# Tuning a nanobody against a stress-response A/B barrel protein

The target, a stress-response A/B barrel domain-containing protein: MKKLLFLCVVLLFVSCQSNRQPDPRIVHVVLTWLNEPTNEKHRNMVIKASEEFLKIPGVLDVGVGIPLMSDRDIVDDSFDVGIFLTFKTEEDLQAYIDHPDHQATVKLILKPLVKKIKVYDIVDL

The starting binder, a nanobody: QVQLQESGGGVVGPGGSLRLACAFSGRISGIDVMAWFRQTPGEERDFVAAISVETARISYGDFVEGRFTITRDNAKNTVNLQMNFLKPEDTADYYCAAEADDEDGEFFIYWGQGTQVTVSS

The predicted pose of the binder on its target:
């Protein structure tokens, strides 16, 4: 009886820990316009390079994709590759920006293939 | 403004080697990346290689497969592409490129005139 009750209590503590409220996070959105918008080799290089950002410390998630084309005028579907990254804190975002692997990827892979970027940083309240 | 001039193109047999050079001059203080591209007529440009002016870090296109080496000489303001084990599919016009940042998130790329590489049996 007492040993079985102790085991049930331990299992309940593990379950309660999984329900903690998440910390505030930062969403870093990057829209890119390719030098050659129809060049699928270039598009794929940008996508693959961006997926590797997940390996940089402090990056929680990376999403990379193409525009969802729309007939709605308010939708800006003019970019070629969209990238979003999430971070726990603004300090983690800054560390990512300053990370040598991020800077090298931007300089050596993105810049040769991309003519323009637009960046939005969002605090998830 | 930057001026780029490629040299070293020519005709070579399969398995052979060529060394391309790109000399750059003019307003070079803002240039932070030098690159090579190639293009077959009627096709889109392929990325070959890039090198950082500041850090000398390098990237290659997947098709290179270790056969090409990009290097630079800061004293001569040149970037070189050593091409080994050349295949017929490497036949293309090869272009040197230089990149500078614009403050508004736009990137400027300067192109050379190109040098022809022909790999024939």
């Amino acid at each position: 009886m007492k040993k079985l009750l102790f085991l049930c209590v331990v299992l309940l503590f593990v379950s309660c820990q999984s329900n903690r409220q998440p910390d505030p996070r930062i969403v870093h959105v990057v829209l890119t316009w390719l030098n050659e918008p129809t060049n699928e080799k270039h598009r794929n290089m940008v996508i693959k390079a961006s997926e590797e950002f997940l390996k940089i410390p402090g990056v929680l998630d990376v999403g990379v994709g193409i525009p969802l084309m729309s007939d709605r005028d308010i939708v800006d579907d003019s970019f070629d590759v969209g990238i979003f990254l999430t971070f726990k804190t603004e300090e983690d975002l800054q560390a990512y920006i300053d990370h040598p692997d991020h800077q090298a990827t931007v300089k050596l892979i993105l810049k040769p293939l991309v003519k323009k970027i637009k960046v939005y940083d969002i605090v998830d309240l | 403004q930057v001026q780029l001039q490629e040299s070293g193109g020519g005709v070579v047999g399969p398995g052979g080697s060529l060394r391309l050079a790109c000399a750059f001059s003019g307003r070079i203080s803002g240039i932070d990346v030098m690159a090579w591209f190639r293009q077959t007529p009627g096709e889109e440009r392929d990325f070959v290689a890039a090198i950082s002016v500041e850090t000398a870090r390098i990237s290659y296109g997947d098709f290179v497969e270790g056969r090409f080496t990009i290097t630079r000489d800061n004293a001569k303001n040149t970037v070189n592409l050593q091409m080994n084990f050349l295949k017929p599919e490497d036949t293309a016009d090869y272009y040197c490129a230089a990149e500078a940042d614009d403050e508004d998130g736009e990137f400027f790329i300067y192109w050379g005139q190109g040098t022809q590489v022909t790999v024939s049996s």

The site spans target residues N35 to M45 and P100 to I117, where lysines mingle with hydrophobic side chains. Numbering runs sequentially along each chain, without an antibody scheme.

All structures and effects on binding here are computed, not measured. Each trial modifies the parent, the best design so far.

## Trial 1

Q: Binder F107, in CDR3, rests against target K111, V114 and I117 and shares a backbone hydrogen bond with K115. How would F107Q change engagement with the target?

A: Predicted engagement weakens, so the parent stays. Glutamine keeps only the K111 contact, probably because a polar amide suits this hydrophobic patch poorly.

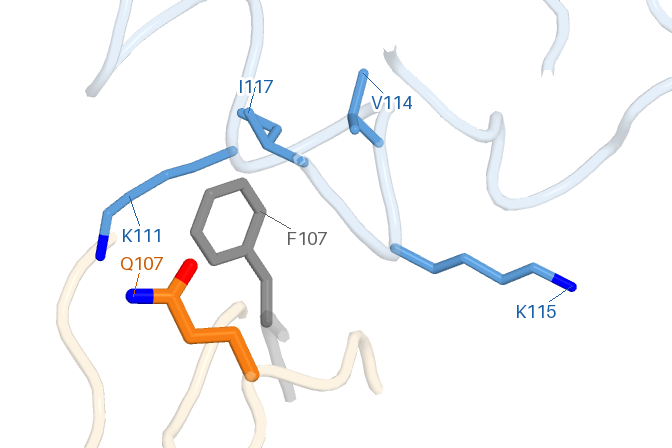
F107Q beside target K111, V114, K115 and I117, with the old side chain gray, the new orange and target residues blue. Dashes in these pictures mark polar contacts in a single prediction; some don't hold up in repeat predictions, and the text doesn't count them.

## Trial 2

Q: In CDR1, D32 forms a salt bridge with target K111 and V33 touches target K107. CDR2's S52 grazes target K107 and L108, while binder F107 covers its patch. Is D32E+V33I+S52A+F107L favourable or unfavourable for binding?

A: Strongly unfavourable, by prediction, and the parent stands. The variant cannot be placed reliably on the target, and no single change can be blamed.

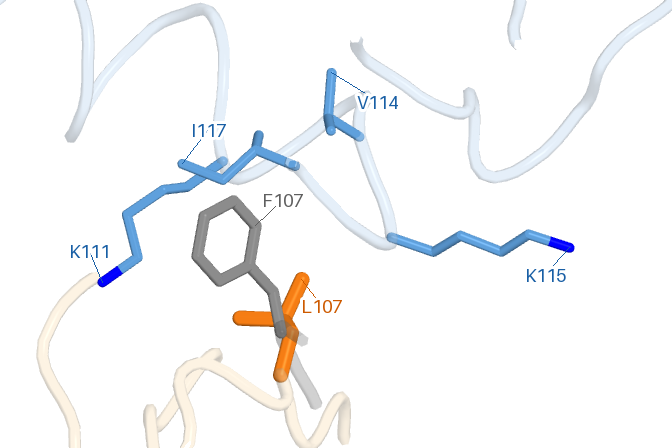
F107L with target K111, V114, K115 and I117, the variant overlaid on the parent's pose.

## Trial 3

Q: Is F107L alone, replacing the ring that meets target K111, V114 and I117, likely to harm binding?

A: No, it is predicted to be neutral, and the parent stays. Leucine loses I117 but touches target K111, V114 and K115 and keeps the backbone bond. A smaller hydrophobic side chain apparently suffices.

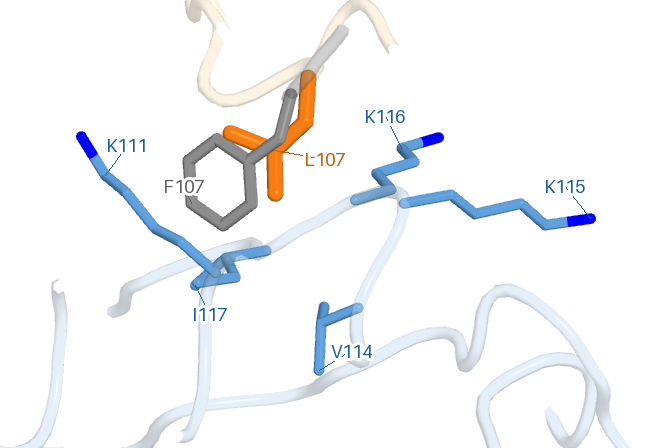
F107L beside target K111 and V114 to I117.

## Trial 4

Q: F107E puts an acid where the binder's ring contacts target K111, V114 and I117. Does binding go up, go down or stay flat?

A: Predicted binding goes far down, and the change is dropped. No dependable pose emerges. Burying a charge against valine and isoleucine probably costs more than the nearby lysine can repay.

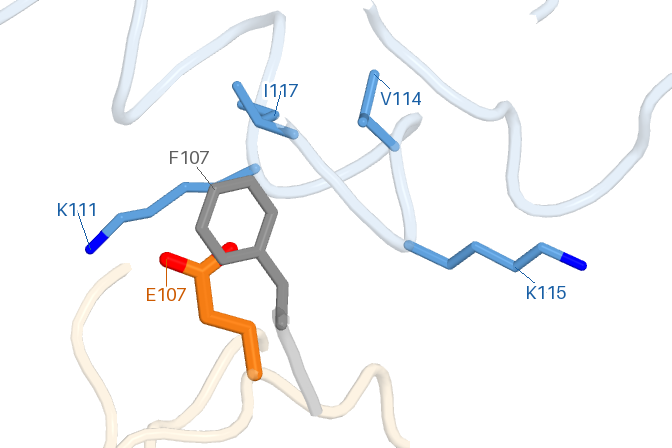
F107E beside target K111, V114, K115 and I117.

## Trial 5

Q: Binder D32 pairs with target K111. In CDR2, I51 brushes target L108, S59 hydrogen-bonds to L108's backbone, and R57 engages target P100, D101 and A104. Would D32N+I51L+R57P+S59Y make the complex more or less stable?

A: Much less stable in the model, so the parent remains. The binding geometry becomes uncertain. Lost salt bridges, proline's rigidity or tyrosine's bulk could each contribute.

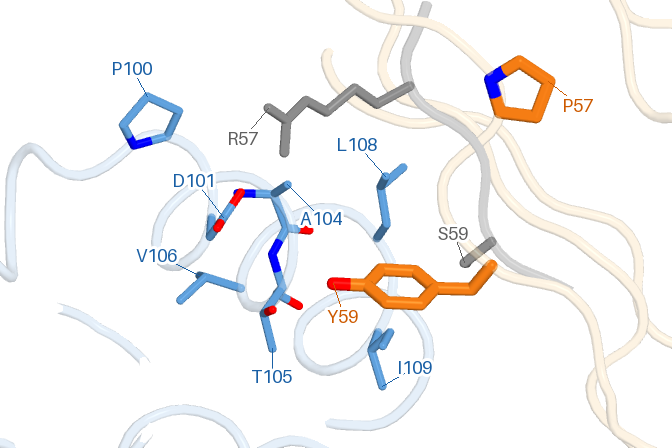
S59Y and R57P overlaid on the parent's pose, near target P100, D101, A104 and L108.

## Trial 6

Q: Binder D32 and CDR3's E99 contact target K111, CDR2's I58 skims target L108, and CDR3's G105 shares a backbone hydrogen bond with target I117. How would D32E+I58T+E99S+G105P alter engagement?

A: Computed engagement is about unchanged, and the parent is kept. All those contacts persist, and binder F47 adds a backbone hydrogen bond to target H42. A neutral total may conceal opposing effects.

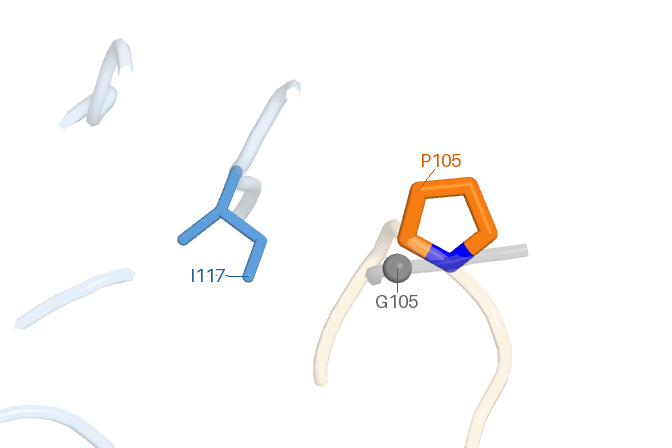
G105P beside target I117.

## Trial 7

Q: Binder I58 makes only glancing contact with target L108. Is I58T by itself favourable or unfavourable?

A: Favourable for predicted binding, so I58T joins the parent. The smaller, more polar threonine also just grazes L108, leaving the gain unexplained by contacts.

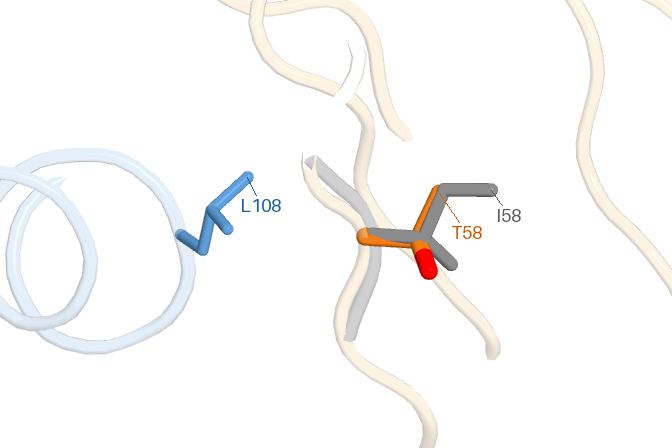
I58T beside target L108.

## Trial 8

Q: In this parent, binder F107 lies against target K111, V114, K115 and I117. Is F107Q likely to be harmful here?

A: Yes, the predicted harm is large, and the change is rejected. Glutamine retains only K111, and binder G105 loses its backbone bond to target I117. Hydrophobic packing may hold this part of CDR3 against the target strand.

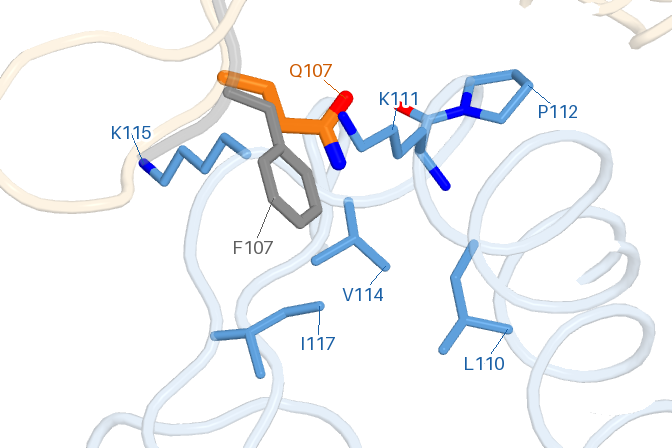
F107Q among target L110, K111, P112, V114, K115 and I117.

## Trial 9

Q: Binder G105 bonds with target I117, backbone to backbone. Does G105P send binding up, down or neither?

A: Predicted binding is flat, so glycine stays. The bond survives, presumably through the carbonyl, since proline has no amide hydrogen. Binder F47 and A100 gain backbone bonds to target H42 and K111, respectively, while binder V33 leaves target K107.

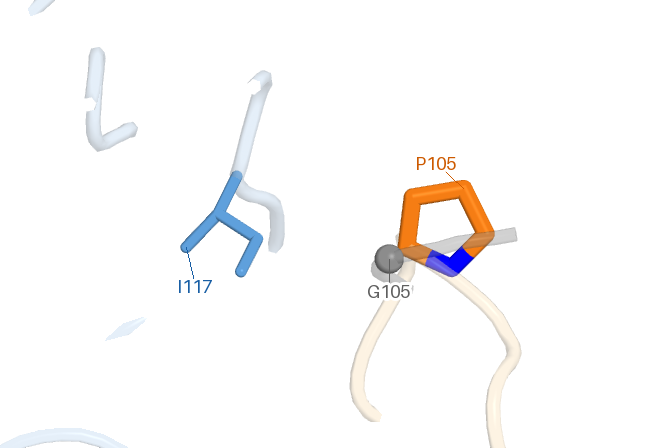
G105P next to target I117.

## Trial 10

Q: CDR3's D101, initially salt-bridged to target K111, scarcely reaches it in this parent. With D101Q, would the complex be more or less stable?

A: Far less stable, as modelled, and the parent stands. Glutamine also only brushes K111, but hydrogen bonds disappear between binder E44 and target N39, and between binder G105 and target I117. The damage may be indirect, through loop shape.

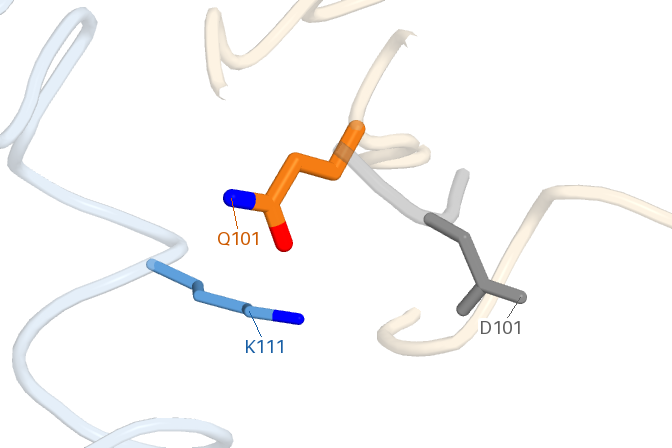
Binder D101Q beside target K111.

## Trial 11

Q: How would D101N, at the same binder position on the fringe of target K111, affect engagement?

A: Predicted engagement holds about steady, and aspartate stays. Asparagine keeps the marginal contact. Both amides remove the charge, so glutamine's extra length seems the likelier cause of its penalty.

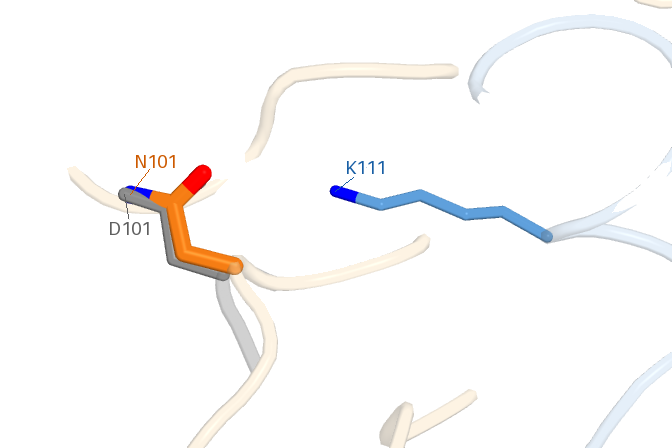
Binder D101N beside target K111.

## Trial 12

Q: Binder D32 pairs with target K111, binder S59 bonds to target L108, and CDR3's F107 covers the patch around target V114. CDR3's A100 has no lasting target contact. Is D32E+S59T+A100M+F107Y favourable or unfavourable?

A: Unfavourable in the prediction, so the parent remains. Glutamate keeps the salt bridge, tyrosine keeps most of the ring's contacts, and methionine finds no steady partner. Threonine loses the hydrogen bond to L108, and binder E44 loses those to target T38 and N39. These losses may matter, but no change is isolated.

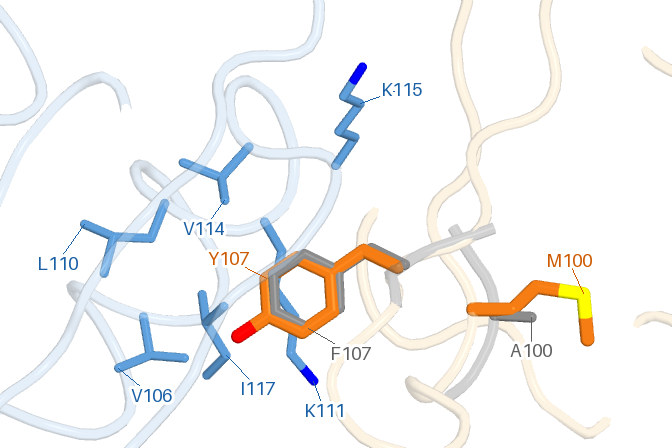
F107Y and A100M near target K111, V114, K115 and I117.

## Trial 13

Q: Binder R57 hydrogen-bonds to target P100's backbone, forms a salt bridge with target D101 and touches A104. Is R57K likely to be harmful?

A: No, it is expected to be neutral, and arginine stays. Lysine only skims target P100, A104 and L108, suggesting that arginine's polar contacts contribute little.

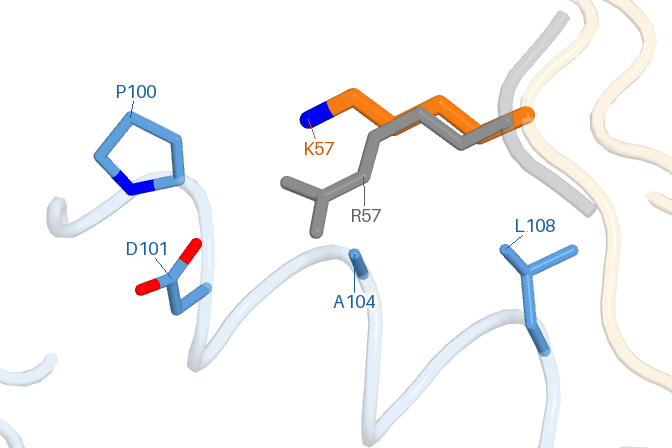
R57K near target P100, D101, A104 and L108.

## Trial 14

Q: Binder E99 leans on target K111 without a salt bridge. Is binding up, down or flat with E99A?

A: Up, by computation, and E99A is carried forward. Alanine still touches K111, binder D32 and D101 now pack against that lysine, and binder I109 meets target P112. Removing a bulky, unpaired acid may let the surfaces settle closer. The earlier E99S came with other changes, so it cannot test this idea.

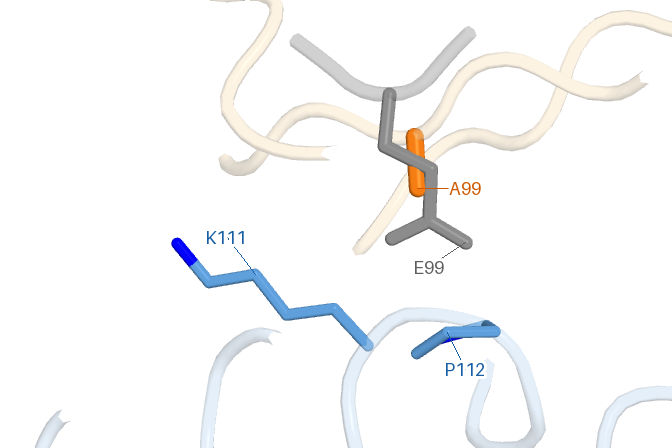
E99A beside target K111 and P112.

## Trial 15

Q: In CDR3, A100, D102 and E103 lack persistent target contacts, while I109 rests on target P112. Would A100L+D102S+E103D+I109L make the complex more or less stable?

A: More stable, as predicted, and this variant becomes the parent. Binder L109 keeps the P112 contact, L100 and S102 graze target K111, and D103 still has no steady partner. The contacts do not clearly explain the gain, which belongs to the set as a whole.

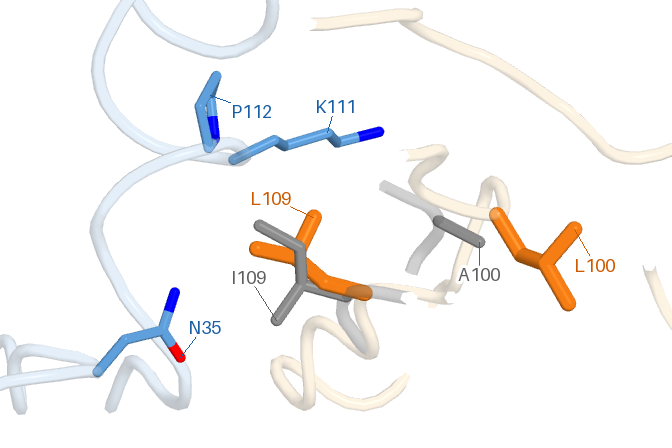
Binder I109L and A100L near target N35, K111 and P112.

## What this target wants

The best design carries I58T+E99A+A100L+D102S+E103D+I109L and is predicted to bind far better than the start, with a confidently modelled interface.

Its sequence: QVQLQESGGGVVGPGGSLRLACAFSGRISGIDVMAWFRQTPGEERDFVAAISVETARTSYGDFVEGRFTITRDNAKNTVNLQMNFLKPEDTADYYCAAALDSDDGEFFLYWGQGTQVTVSS

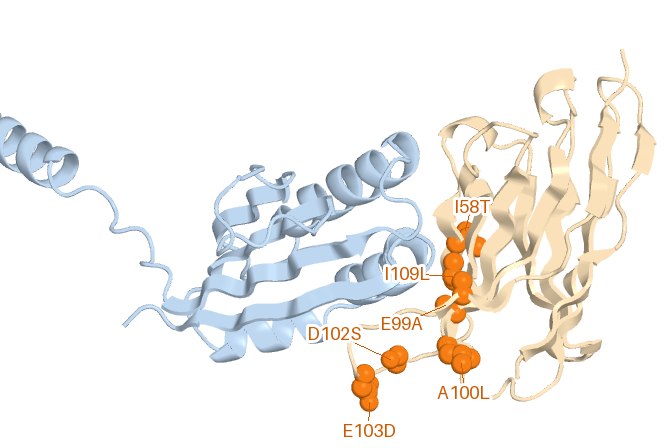
The final complex, with the target pale blue, the binder pale orange and side chains that differ from the start as orange spheres.

The predictions favour a hydrophobic side chain, phenylalanine or leucine, at binder position 107, with CDR3 backbone bonds to target K115 and I117. Around target K111, they favour a small alanine at binder position 99 and a short aspartate or asparagine at 101. Threonine at 58 and the combined CDR3 changes help for less clear reasons.

The modelled interface also uses binder D32, D46 and E54 for salt bridges to target lysines, framework F37 and F47 to cover target P112 and L113, and binder E44 and S59 for hydrogen bonds. None of these was changed alone, so their individual importance is uncertain.

The predictions argue against glutamine or glutamate at binder position 107 and glutamine at 101, and suggest caution when changing CDR1 and CDR2 contacts together.